Designing a minibinder against the PID domain of human Disabled homolog 1

Target sequence: KGEGVRYKAKLIGIDEVSAARGDKLCQDSMMKLKGVVAGARSKGEHKQKIFLTISFGGIKIFDEKTGALQHHHAVHEISYIAKDITDHRAFGYVCGKEGNHRFVAIKTAQAAEPVILDLRDLFQLIYELKQREELEKKAQKDKQCEQAVYQTIL

Starting binder, 78 residues: SSRREREMLKAVARFVLRRLRRSKNKRRAMRFVKSILEELIEEIKSPEVREFAKEILSAKSPEEFEEALRRVLEELDQ

The two are predicted to dock like this:
Amino acid sequence: KGEGVRYKAKLIGIDEVSAARGDKLCQDSMMKLKGVVAGARSKGEHKQKIFLTISFGGIKIFDEKTGALQHHHAVHEISYIAKDITDHRAFGYVCGKEGNHRFVAIKTAQAAEPVILDLRDLFQLIYELKQREELEKKAQKDKQCEQAVYQTIL
Amino acid sequence: SSRREREMLKAVARFVLRRLRRSKNKRRAMRFVKSILEELIEEIKSPEVREFAKEILSAKSPEEFEEALRRVLEELDQ
Repeated sequence: KGEGVRYKAKLIGIDEVSAARGDKLCQDSMMKLKGVVAGARSKGEHKQKIFLTISFGGIKIFDEKTGALQHHHAVHEISYIAKDITDHRAFGYVCGKEGNHRFVAIKTAQAAEPVILDLRDLFQLIYELKQREELEKKAQKDKQCEQAVYQTIL
Repeated sequence: SSRREREMLKAVARFVLRRLRRSKNKRRAMRFVKSILEELIEEIKSPEVREFAKEILSAKSPEEFEEALRRVLEELDQ
């Protein structure tokens, strides 16, 4: 109930990046992480199997085998979502705050584009709801100001 | 407030309807947006607004879902 849709995936890796956004930044980081994965695979290591959920709480990444929550990035911590132009089953996102940005790279079980679209649509919805709430608070504050001025002028 | 919750549900319903119409895989889109609505209904306190959300969530096909969304939007507009 309210648990959200699970997306079966594998974690490619997490990389420190120098900025909050940018297609080139993300693509370079993706290639770097895939290089690391390729090296590890030649030694018999495999990408971690995960599932992720997308909700108002942001992105949560769980270990598939144990179900343990491994990463949780709130919506306000996520600054950019990027597809991998070389791999239709890969995408990533930039998270963190000024001075400490990370790129999280994901290999999806199915095409990545539906997941990217779900993320972008949800973030747009959250932004619109937040803007509506702030406008409502402004309207209430303006009304309180008007009442206080009226009462003071007696 | 009931008015705030009504406006919130309207915004969400419009978003969901737009998402569904744009989607090539209607059933996949419906599953995703239903999960969002289920999360939202946990935060709604007004019985009237909760009943609107439940009506939408009771749909079992993309066609029923779209119809429920349109009907609820009409009711929320008066």

The site combines a target helix, bearing acidic D118, D121 and E128 among nonpolar L122, L125 and L129, with a neighbouring patch around target I54, S55 and F56. Binder helix 1 follows the target helix, while binder helix 2 reaches the patch. All structures and binding outcomes here are computed, with no measured affinity behind them. Each variant is made from the best design so far, the incumbent, and substitutions always refer to the binder.

1. F15R, R19K and R28M together are predicted to impair binding, so the starting design stays. R15 forms a salt bridge with target E128 but gives up the ring's contact with D121. K19 keeps both salt bridges, to target D118 and D121, and residue 28 shifts from target P114 to Y7. Binder R22 also loses its bridge to target D121. Removing an aromatic ring may be costly, but no substitution is tested alone.

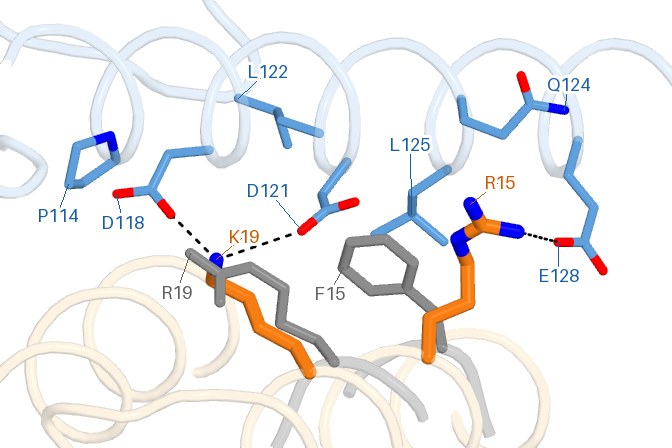
F15R and R19K near target D118, D121, L125 and E128, with old side chains gray, new ones orange and target residues blue. Only one of the repeated predictions is pictured each time, with dashes for its possible hydrogen bonds; a bond that most other predictions lack is treated as absent in the text.

2. With E7Q, R19N and E39L, the ranking hardly moves, and none is kept. Q7 touches target R132 without the former salt bridge, N19 trades two bridges for a hydrogen bond to target D121, and L39 cannot hydrogen-bond to the target F56 backbone. New contacts, including a bridge from binder R18 to target E128, may compensate.

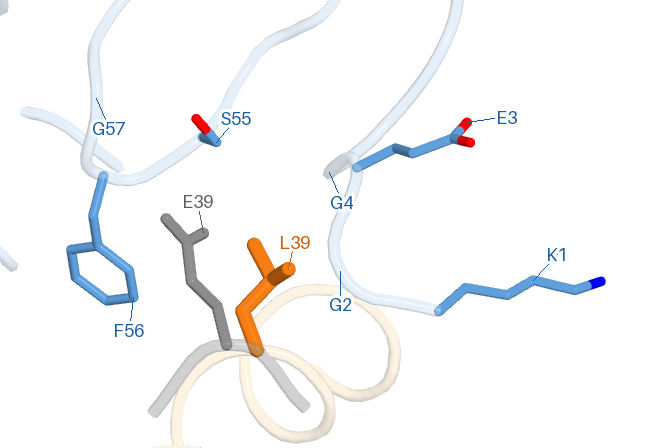
E39L beside target G2, G4, S55 and F56.

3. A11I, F15W and K54R are predicted to improve binding greatly, and this variant becomes the incumbent. Where alanine only grazes target L129 and R132, I11 rests against both and against E128. W15 retains target D121 and L125, reaches L122 and hydrogen-bonds to the D121 backbone, which a phenylalanine ring cannot do. R54 has no stable target contact, so fuller packing at 11 and 15 is the likely explanation, though their shares are unknown.

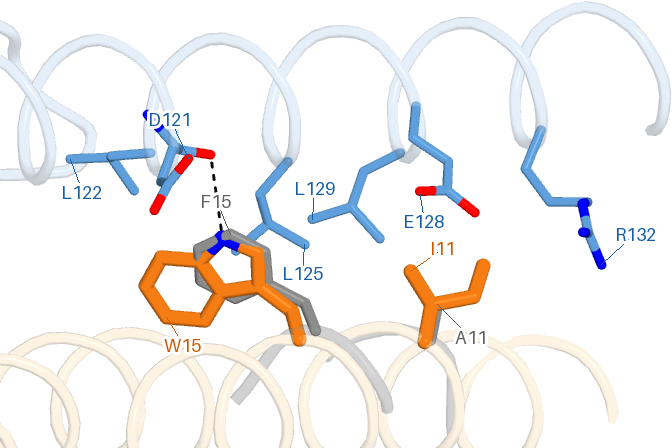
F15W and A11I with target D121, L122, L125, E128, L129 and R132.

4. I36M leaves predicted binding about the same and is dropped. Methionine keeps isoleucine's contacts with target F56 and L122 and adds S55, but binder W15 loses touch with target L122. The longer chain seems to redistribute packing without improving it.

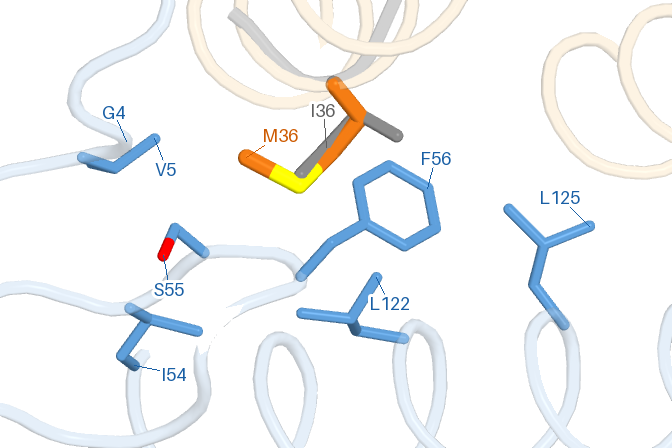
I36M among target S55, F56 and L122.

5. The variant carrying M8K and E43M ranks level with the incumbent, which stays. K8 turns a glancing contact with target L129 into a firmer one and pairs with target E133. M43 reaches target F56, where glutamate had no lasting contact. Losses between binder R4 and target E136, and between binder F32 and target I54, may cancel these gains.

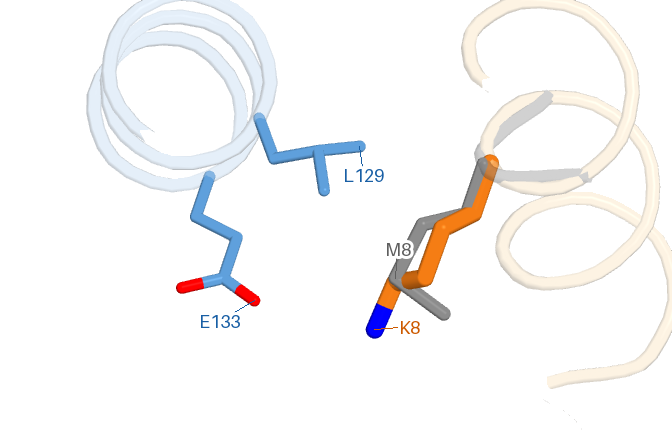
M8K near target L129 and E133.

6. Combining I11Q, W15Y and F32Y is predicted to impair binding severely, and all are discarded. Q11 hydrogen-bonds to target R132 but leaves E128. Y15 covers the same residues as tryptophan without its backbone hydrogen bond, and Y32 abandons target I54 and D118 for V5. Added polar groups may suit these packing positions poorly, although the blame cannot be divided.

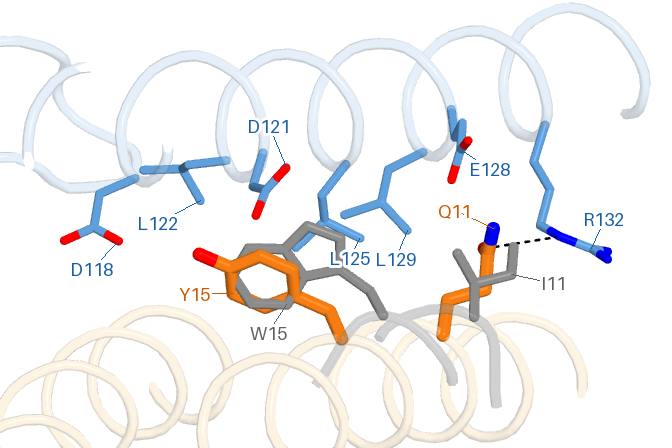
W15Y and I11Q with target D121, L122, L125, L129 and R132.

7. E39Y probably ranks worse and is not retained. Tyrosine still lies against target F56 but loses the hydrogen bond to its backbone and the contact with S55. E39L also lost that bond, in a variant that ranked level, so the ring's bulk may matter more than the missing bond.

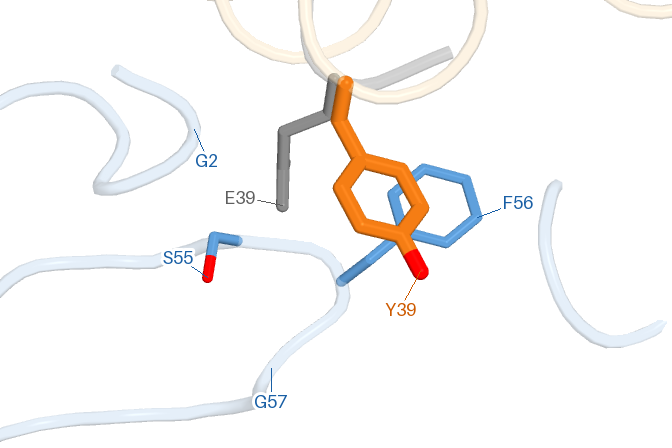
E39Y beside target G2, S55, F56 and G57.

8. I11L, R31M and I36V make little difference to predicted binding, and the incumbent stands. L11 holds target L129 and R132 but not E128, V36 preserves contact with target F56 and L122, and residue 31 only brushes target V5 in either form. Positions 11 and 36 appear to tolerate similar aliphatic side chains.

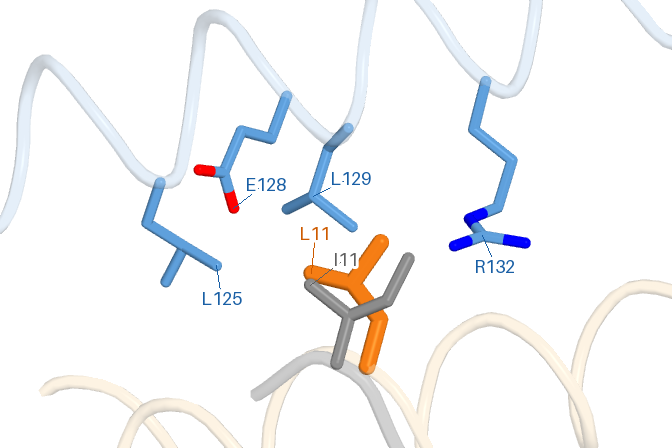
I11L with target L125, E128, L129 and R132.

9. E67R ranks about the same and is left behind. Neither side chain at this helix 4 position engages the target steadily, which may explain why reversing the charge matters so little.

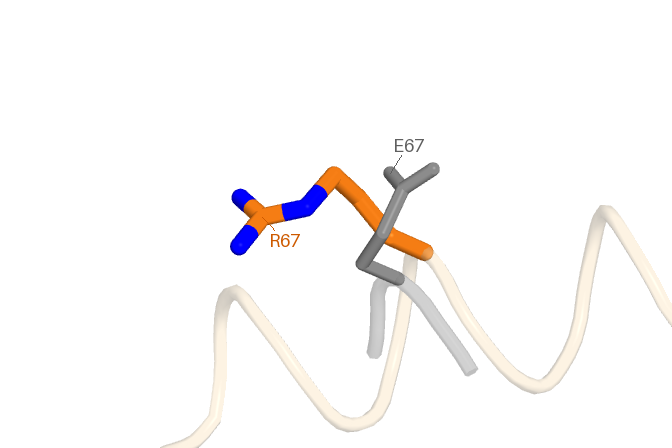
E67R, with no target residue close enough to draw.

10. A53I is predicted to improve binding and joins the incumbent. This helix 3 position has no persistent target contact before or after, and binder R4 loses its contact with target E136, so the interface does not explain the gain. Better packing within the binder is one untested possibility.

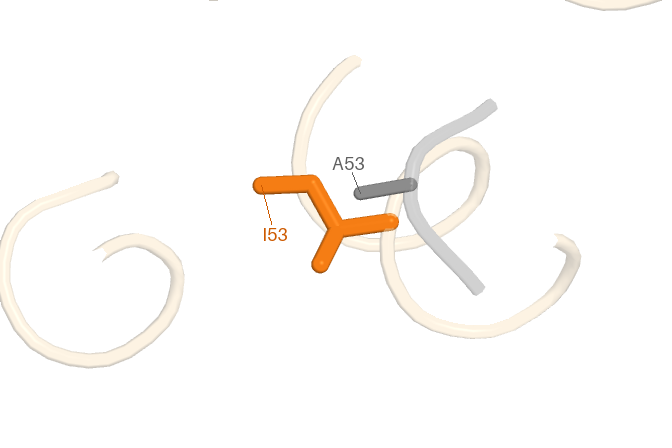
A53I, with no target residue within drawing range.

11. S2T has no appreciable effect on the ranking and is not carried forward. The change is conservative, and neither serine nor threonine at the start of helix 1 holds on to the target.

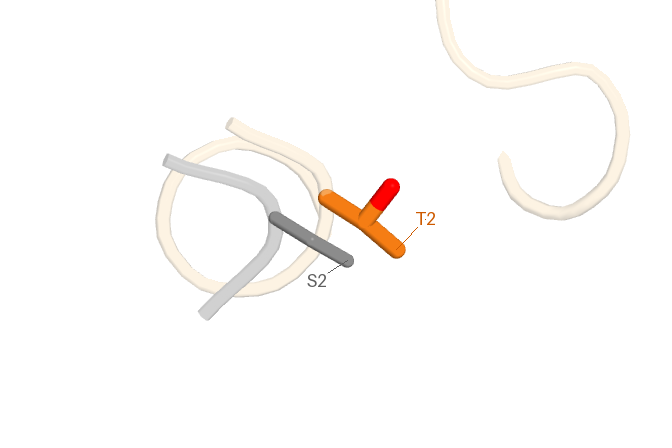
S2T, with no target residue near enough to show.

12. Paired substitutions R28D and E42Q rank worse, leaving the incumbent in place. In the incumbent, R28 forms a salt bridge with target D118, whereas D28 has no stable target partner. Position 42 stays out of contact either way. The likelier cause is therefore the aspartate, which replaces attraction to an acidic patch with possible repulsion.

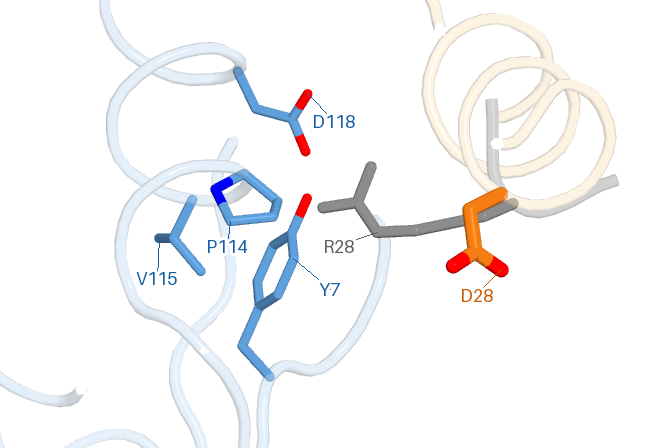
R28D near target Y7, P114, V115 and D118.

13. Predicted binding is essentially unchanged by R28W, E38R and E43D, so they are set aside. W28 gives up the bridge to target D118 but lies against Y7 and P114. R38 newly touches target K1, and residue 43 remains disengaged. The bridge at 28 thus seems replaceable, at least when other contacts take its place.

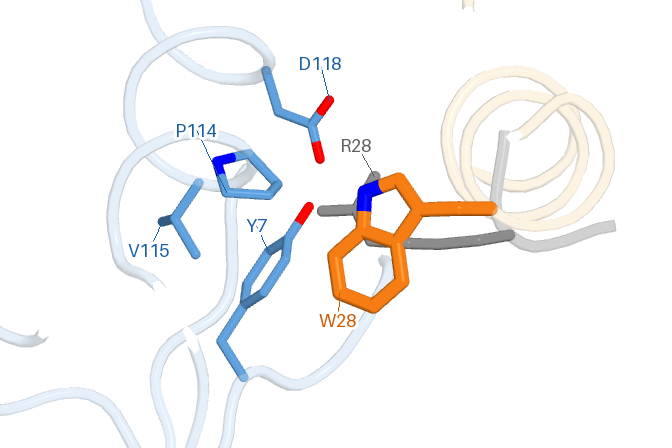
R28W near target Y7, P114, V115 and D118.

14. M8K and E43M, now tried with I53 present, rank slightly better and enter the incumbent. K8 only skims target L129, as methionine does, while M43 again gains nonpolar contact with target F56. This time binder F32 keeps target I54, and binder R4 gains a salt bridge with target E136. Since the same pair was neutral earlier, its small benefit may depend on the surrounding sequence.

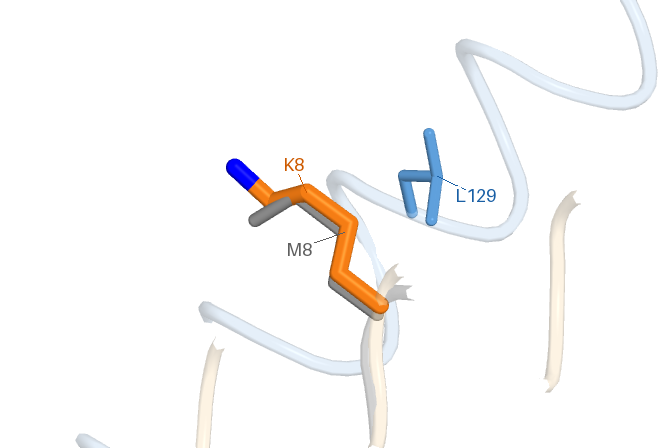
M8K beside target L129.

15. R4S with S58A ranks on a par with the incumbent and is not adopted. S4 replaces the salt bridge to target E136 with a hydrogen bond, which may be enough at this end of the site. Position 58, in helix 3, makes no sustained target contact with either side chain.

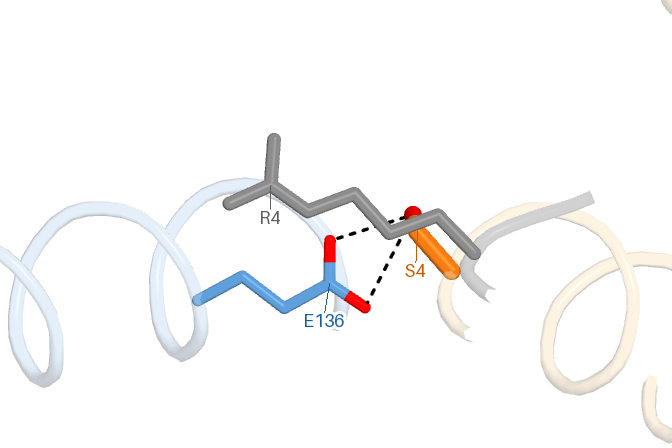
R4S beside target E136.

16. R22Y and S35T bring no clear change in predicted binding, so the incumbent remains. Y22 forfeits the salt bridge to target D121, while T35 keeps target G4 and adds V5. Either the effects offset each other or both are small, perhaps because binder R19 still pairs with target D121.

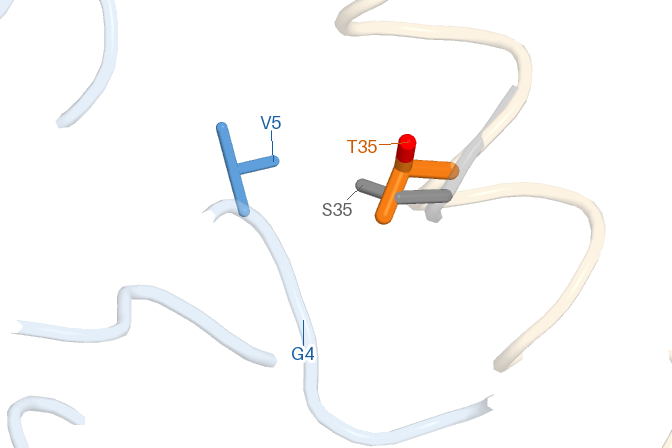
S35T beside target G4 and V5.

The best design carries M8K, A11I, F15W, E43M, A53I and K54R. It ranks far better than the start, and its interface is predicted with confidence.

Final sequence: SSRREREKLKIVARWVLRRLRRSKNKRRAMRFVKSILEELIEMIKSPEVREFIREILSAKSPEEFEEALRRVLEELDQ

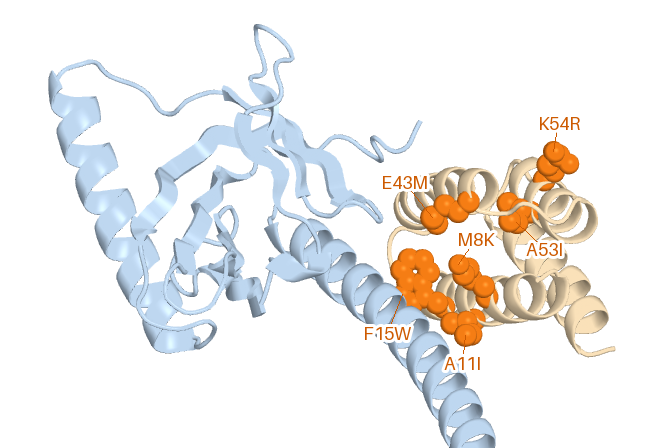
The whole final complex, with the target pale blue, the binder pale orange and side chains that differ from the start as orange spheres.

The predictions favor a binder that covers the target's leucines with substantial nonpolar side chains. On binder helix 1, that means isoleucine or leucine at 11, valine at 12 and tryptophan at 15, whose ring can also donate a hydrogen bond to the target D121 backbone. On helix 2, F32 and an aliphatic residue at 36 cover target I54, F56 and L122, while binder E39 and M43 add contact around target F56. Away from the interface, isoleucine is favored over alanine at binder position 53.

Around this core, binder R19, R22 and R28 complement target D118 and D121, and binder R4 meets target E136, although each arginine can be replaced in some variant without a predicted loss. The models argue against aspartate at 28, arginine at 15, the combination of glutamine at 11 with tyrosines at 15 and 32, and probably tyrosine at 39. All but the last of these warnings come from grouped substitutions, so the part played by any single residue remains an inference.